# Recognizing a cytochrome b5 heme-binding domain

The chemical problem at this site was one of mixed character. Aromatic and aliphatic side chains lay close to lysines, histidines and exposed backbone, so a binder had to cover nonpolar surface while accommodating the polar groups beside it. The target was a cytochrome b5 heme-binding domain-containing protein from Eumetazoa, and the binder was a helical miniprotein of 69 residues.

Target sequence: MEELPSKQRQFTLDLVSEHSNETSCWIVVNDMVYDVTSFLDKHPGGSDVVLEHAGTDATVAFEDKGHSKYGVKLLEKYIIGELIEVS

Starting binder: SARLLLRDAINFFAFFYGDEGARQALNNPEARRAMRDFLREIEEKDLSDEEKVDAMSRLIDEIAEILRQ

In silico complex, binder last:
Amino acid sequence: MEELPSKQRQFTLDLVSEHSNETSCWIVVNDMVYDVTSFLDKHPGGSDVVLEHAGTDATVAFEDKGHSKYGVKLLEKYIIGELIEVS
Amino acid sequence: SARLLLRDAINFFAFFYGDEGARQALNNPEARRAMRDFLREIEEKDLSDEEKVDAMSRLIDEIAEILRQ
């Protein structure tokens, strides 16, 4: 049986948009899809800022925080696949 | 430097938990102890980039747990 690399999983934005709530939260950053649901379980009682991006492309919001390469590598721990163009 | 990595971790924390969450972390004594332990780890060990990212991830999780109480 052939091995399936994790990064061969491909998602449309329509599918990503279905994961937009407290029980399943996905975001898109730079055309990659991340499952960040676990951050919601650890909510510290502040705003649910990531829910504002749930099911959507959060690239601008993520980059606005000024992350270095280490911030990007942190996010990569949650990667589940890539966004595909539908057009 | 270790302080730049701490800044990156706090900025990452702020993306998910908001600027208010990050402010709460910076004012919380237990979270500040976790930040100091993180700085010491980075300064005292010759960590690879992957190990540094793992340490940053652990710090973020620990702060979130501290604030959740």
């Amino acid at each position: 049986m052939e091995e399936l690399p994790s990064k061969q999983r491909q998602f449309t934005l329509d599918l990503v948009s279905e994961h937009s709530n407290e029980t399943s939260c996905w975001i898109v950053v730079n055309d990659m899809v991340y499952d960040v649901t676990s951050f919601l379980d650890k909510h510290p009682g502040g705003s649910d800022v990531v829910l504002e991006h749930a099911g959507t492309d959060a690239t601008v919001a993520f980059e606005d925080k000024g992350h270095s390469k280490y911030g990007v590598k942190l996010l990569e721990k949650y990667i589940i696949g890539e966004l595909i163009e539908v057009s | 430097s270790a302080r730049l990595l701490l800044r990156d971790a706090i900025n990452f924390f702020a993306f998910f938990y908001g600027d208010e969450g990050a402010r709460q972390a910076l004012n919380n004594p237990e979270a500040r102890r976790a930040m100091r332990d993180f700085l010491r780890e980075i300064e005292e060990k010759d960590l690879s980039d992957e190990e540094k990212v793992d340490a940053m991830s652990r710090l973020i999780d620990e702060i979130a747990e501290i604030l959740r109480q």

All structures and outcomes described here were computed predictions, and none was tested by experiment. Each trial changed the working design, the highest-ranked binder up to that point, and was compared with it. Mutations always refer to the binder.

## Helices 1 and 4 and the surface around target F39 and L74

Trial 1 combined G21D and S57E. G21, in helix 2, had no lasting contact with the target, while S57, in helix 4, lay against target K77. The result was a predicted gain, and both mutations entered the working design. E57 formed a salt bridge with target K77, hydrogen-bonded to Y78 and touched L74, which binder M56 and I60 no longer packed against. D21 found no regular partner. The long acidic side chain was the likelier contributor, although neither mutation was tried alone.

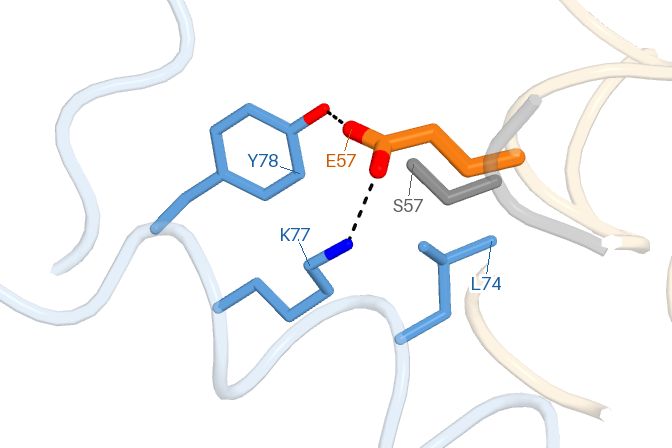
S57E with target L74, K77 and Y78; in the close-ups the old side chain is gray, the new one orange and the target's residues blue. These views use one predicted model apiece and draw its polar contacts as dashes; the text goes by what most predictions agree on, which may be fewer bonds.

Trial 2 made Y17H in helix 1, where the tyrosine had hydrogen-bonded to the backbone of target F39 and touched F39, H43 and S47. Predicted binding was about the same, and Y17 stayed. The histidine kept target H43 and gained a backbone hydrogen bond with S47, perhaps offsetting the loss of F39.

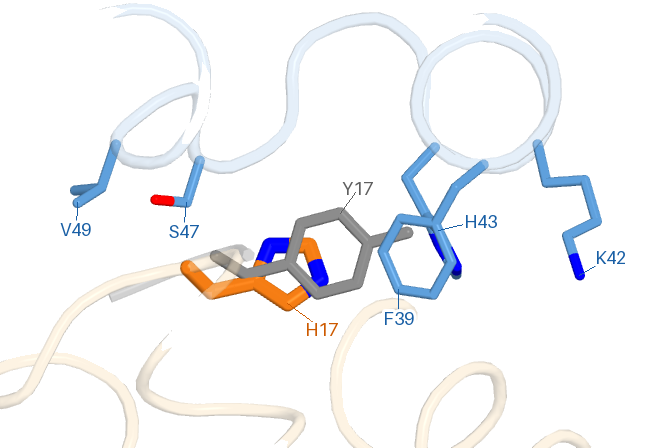
Y17H with target F39, H43 and S47.

Trial 3 introduced F16I. The phenylalanine had rested against target V36, F39 and V50, with a main-chain hydrogen bond to V50. The variant was predicted to bind more tightly and became the working design. I16 kept that bond and the contacts with target F39 and V50 but gave up V36, while binder F15 lost target H53. The contacts did not explain the gain; possibly the smaller branched side chain fitted more comfortably.

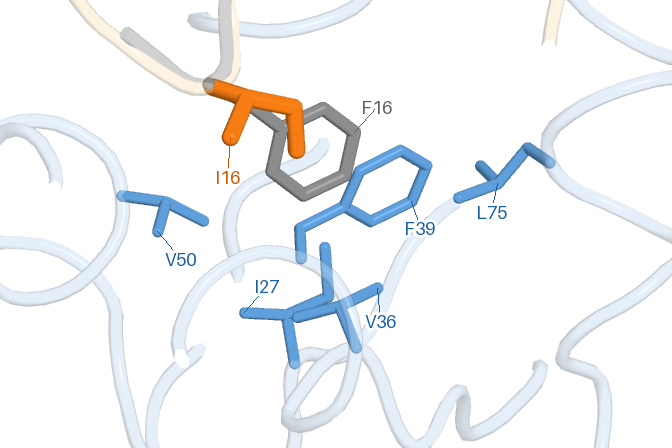
F16I with target V36, F39 and V50.

Trial 4 paired M56R with I60E in helix 4. M56 had leaned on target Y70, and I60 had only grazed target F39 and L74. A large predicted loss followed, and the pair was rejected. The binder could no longer be placed reliably on the target. Charges facing nonpolar surface would probably have been costly to strip of water, but either mutation could have been responsible.

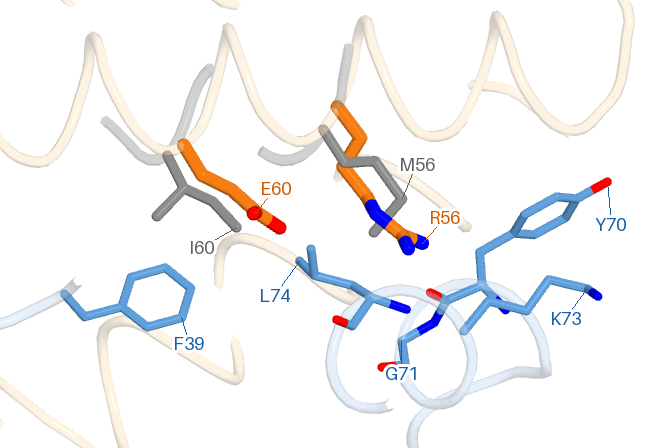
M56R and I60E, laid onto the earlier design's pose, with target F39, Y70 and L74.

## The contact face of helix 1 and the end of helix 4

Trial 5 joined D8E to I16F. D8 had hydrogen-bonded to the side chain and backbone of target S68, and I16 had touched target F39 and V50. This variant was expected to be a weaker binder and was set aside. E8 additionally reached target H67, Y70 and G71, while F16 spread onto I27, V36 and L75. Broader contact thus brought no benefit, and in light of trial 3 the restored phenylalanine was the likelier cause.

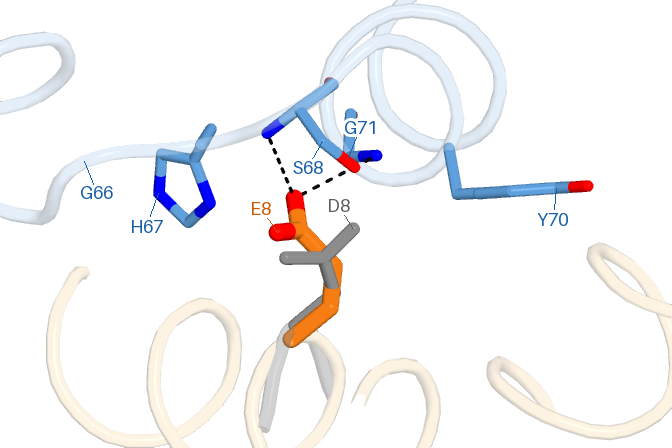
D8E with target H67, S68, Y70 and G71.

Trial 6 added a hydroxyl through F15Y. The original ring had sat among target I27, A58, A61, F62 and K65. The predicted effect was negative, so F15 remained. Tyrosine held the same neighbors except A58 and made no hydrogen bond to the target, suggesting that its hydroxyl went uncompensated in a largely nonpolar pocket.

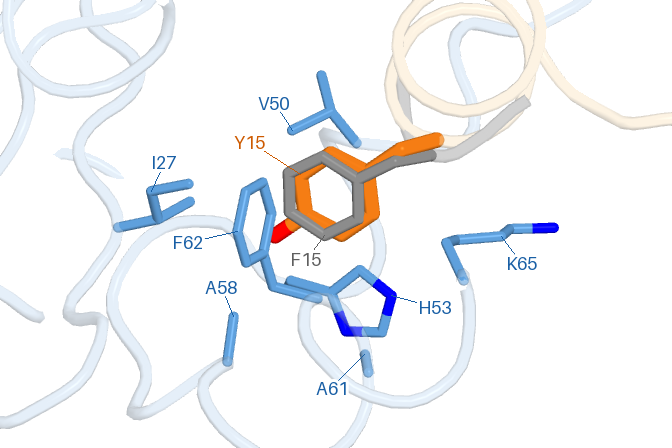
F15Y with target I27, A58, A61, F62 and K65.

Trial 7 tested A64Q, near the end of helix 4, where alanine had touched target H43. The score was essentially unchanged, and the alanine was kept. Q64 had no persistent partner, while binder R7 and D8 gained hydrogen bonds to the target backbone and F15 reached target V50. The position seemed peripheral.

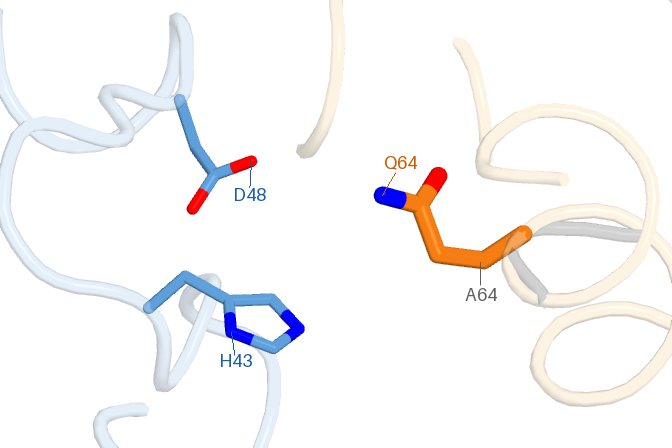
A64Q with target H43 and D48.

Trial 8 made F12K, replacing a helix 1 ring surrounded by target F39, F62, H67, L74 and L75. The variant was predicted to bind far more weakly and was discarded. No dependable binding arrangement emerged. Lysine presumably removed a broad packing surface while bringing a charge into a hydrophobic hollow.

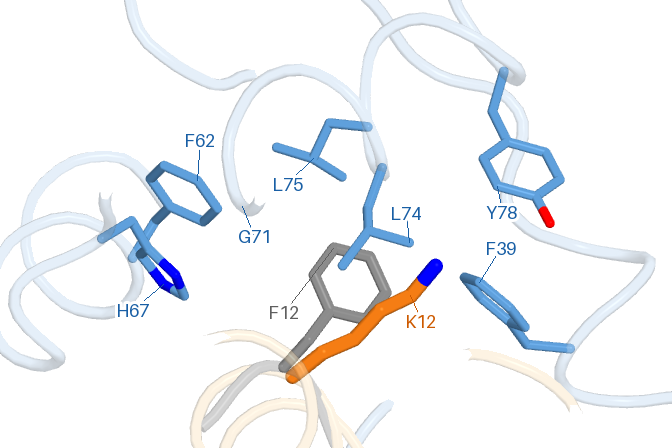
F12K with target F39, F62, H67, L74 and L75.

Trial 9 combined A14L and E65D. A14 had touched target K65, and binder E65 had brushed target K42. The predicted effect was neutral, and neither was adopted. L14 still met target K65, whereas D65 made no regular contact. Binder D19 lost its salt bridge to target K65 as D8 gained a hydrogen bond to the backbone of target G71, so modest changes may have cancelled.

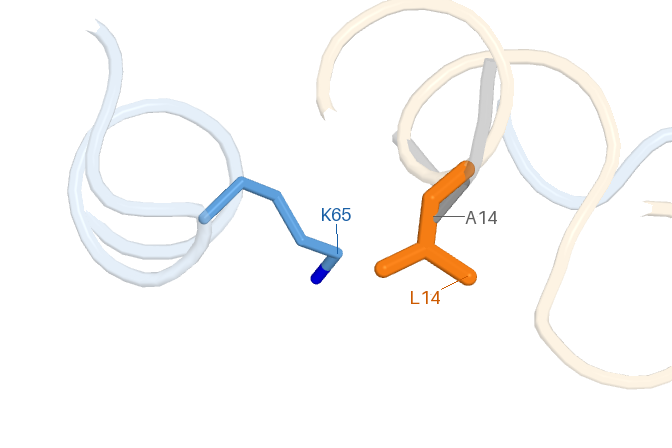
A14L with target K65.

Trial 10 substituted F12L, again removing the ring that contacted target F39, F62, H67, L74 and L75. By the score it was far inferior, and F12 stayed. Leucine reached only target H67 and L74. Hydrophobicity alone was apparently insufficient: the hollow seemed to require the size and flat shape of an aromatic ring.

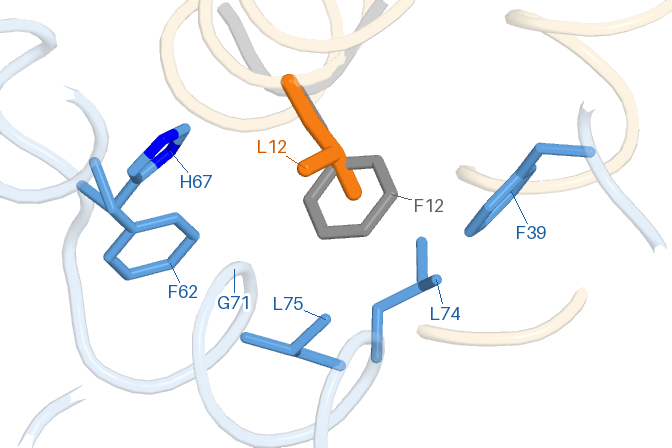
F12L with target F39, F62, H67, L74 and L75.

## The nonpolar center and its lysine border

Trial 11 brought together I16F and E57L. I16 had lain against target F39 and V50, and E57 had engaged target L74, K77 and Y78. The outcome was a predicted loss, leaving the working design intact. L57 touched target L74 and K77 but could form neither the salt bridge nor the hydrogen bond. F16 regained target V36 and lost the main-chain bond to V50. Either change could have hurt, and phenylalanine at 16 had already compared poorly.

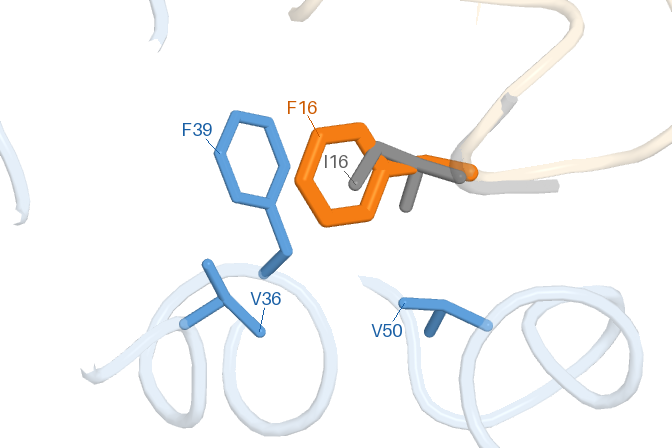
I16F with target V36, F39 and V50.

Trial 12 made Q24R and D61F. Q24, in helix 2, had no sustained target contact, while D61, in helix 4, had formed a salt bridge with target K42. The variant was superior by the score, and both mutations were carried forward. F61 lay against target F39 and K42, and R24 only skimmed P44. Binder I16 shifted from target V50 to V36, while F15 gained target H53 and Y17 gained P44. Covering nonpolar surface may have outweighed an exposed ion pair, but the credit could not be divided between the mutations.

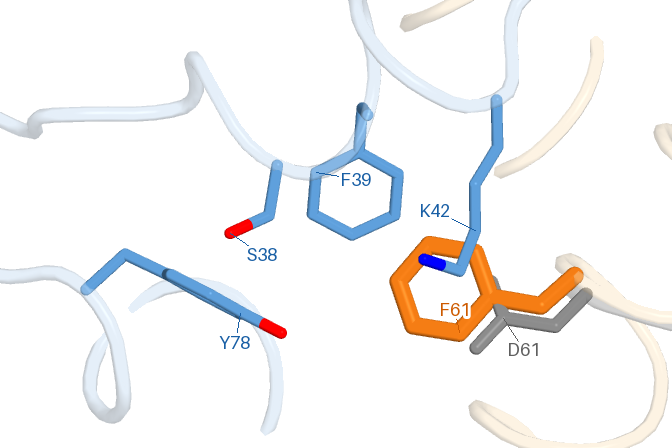
D61F with target F39 and K42.

Trial 13 paired F15E with R68A. F15 had contacted target I27, H53, A58, A61, F62 and K65, and binder R68 had touched target P44. Weaker binding was predicted, and the pair was dropped. A68 still met target P44, but E15 retained only F62 and K65. The vacated pocket was the likelier cause, consistent with the response to tyrosine there.

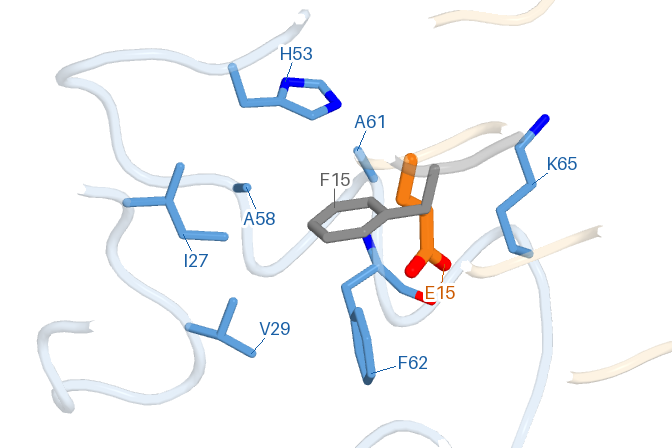
F15E with target I27, H53, A58, A61, F62 and K65.

## The aromatic face of helix 1 and the flanking helix 4

Trial 14 tried F12W, where the phenylalanine now touched target F39, F62, L74 and L75. Predicted binding held about level, and F12 was retained. Tryptophan preserved those contacts, added target H67 and G71, and hydrogen-bonded to the G71 backbone. Set beside lysine and leucine, this suggested that an aromatic ring was what mattered, with no evident reward for a larger one.

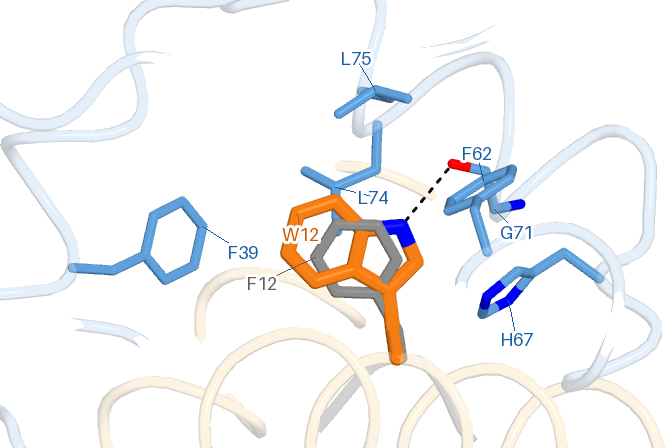
F12W with target F39, F62, H67, G71, L74 and L75.

Trial 15 combined D8E and F61A. D8 had hydrogen-bonded to target S68, and F61 had covered target F39 and K42. There was neither a clear predicted gain nor a loss, and the working design stood. E8 again extended to target H67, Y70 and G71, while binder A61 kept only target K42. Either E8 compensated for the missing ring, or the ring mattered less than trial 12 had suggested.

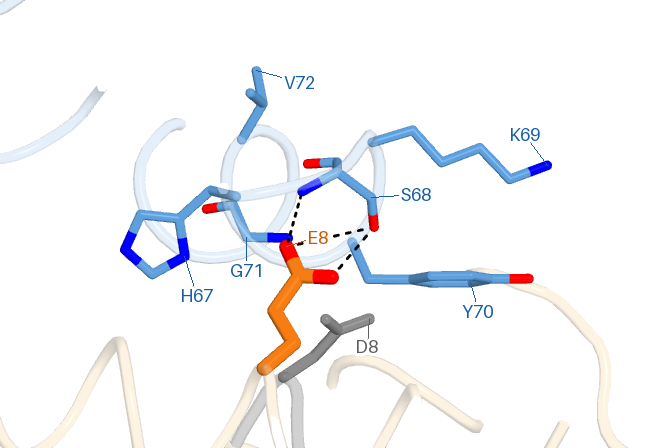
D8E with target H67, S68, Y70 and G71.

Trial 16 introduced Y17S and M56Y. Y17 had touched target F39, H43 and P44 and hydrogen-bonded to the F39 backbone, while M56 had rested on target Y70. The predicted effect was negative, and neither mutation was kept. S17 only brushed target S47, D48 and V49. Y56 contacted target Y70, G71 and L74, with hydrogen bonds to S68 and the G71 backbone. Since histidine had been tolerated at 17, losing a ring there was a plausible cause, though crowding by Y56 could not be excluded.

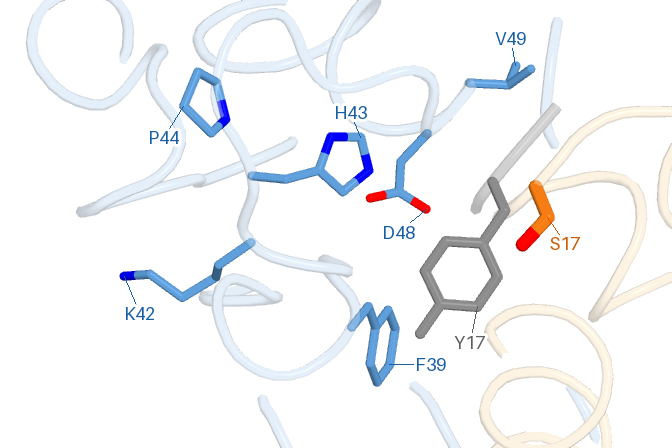
Y17S with target F39, H43, P44, D48 and V49.

Trial 17 made E57D and L67A in helix 4. E57 had touched target L74, paired with K77 and hydrogen-bonded to Y78, and L67 had touched target P44. The variant was expected to bind about as well and was not adopted. D57 kept target L74 and Y78 without the salt bridge, A67 lost regular contact, and binder D8 gained hydrogen bonds to the target backbone. The salt bridge from position 57 therefore appeared dispensable in this setting.

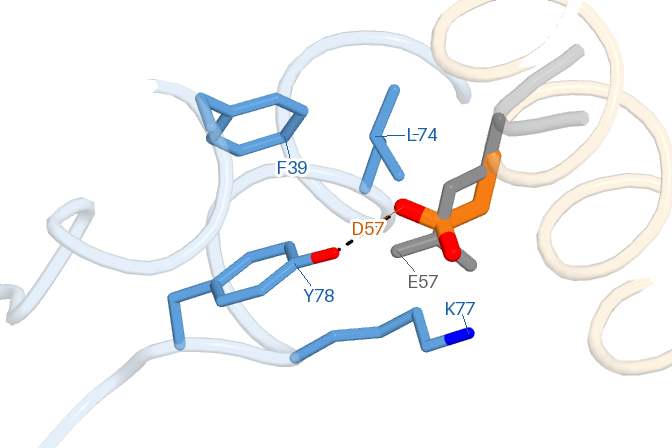
E57D with target L74, K77 and Y78.

## The interface as a whole

The best design came from trial 12 and carried F16I, G21D, Q24R, S57E and D61F. It was predicted to bind far more tightly than the starting binder, with a confidently modelled interface.

Final binder: SARLLLRDAINFFAFIYGDEDARRALNNPEARRAMRDFLREIEEKDLSDEEKVDAMERLIFEIAEILRQ

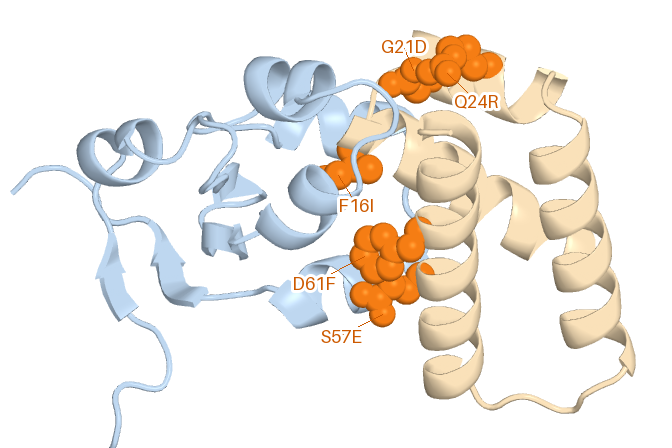
The final complex, with the target in pale blue, the binder in pale orange and the side chains that differ from the start as orange spheres.

The predictions favored an interface carried by helix 1. Binder position 12 needed an aromatic ring, phenylalanine or tryptophan, against target F39, F62, L74 and L75. Position 15 did best with phenylalanine among target I27, A58, A61 and F62. Position 16 preferred isoleucine to phenylalanine, and position 17 accepted tyrosine or histidine beside target H43.

At the border, the evidence came from paired mutations and was less certain. It favored an acid at binder position 57, within reach of target Y78, and nonpolar residues at 56 and 60. Phenylalanine at 61 was compatible with target F39 and K42 but was not shown to be essential. The changes to avoid were leucine or lysine at 12, a hydroxyl or charge at 15, and simultaneous charges at 56 and 60. Additional contacts alone were a poor guide to predicted binding.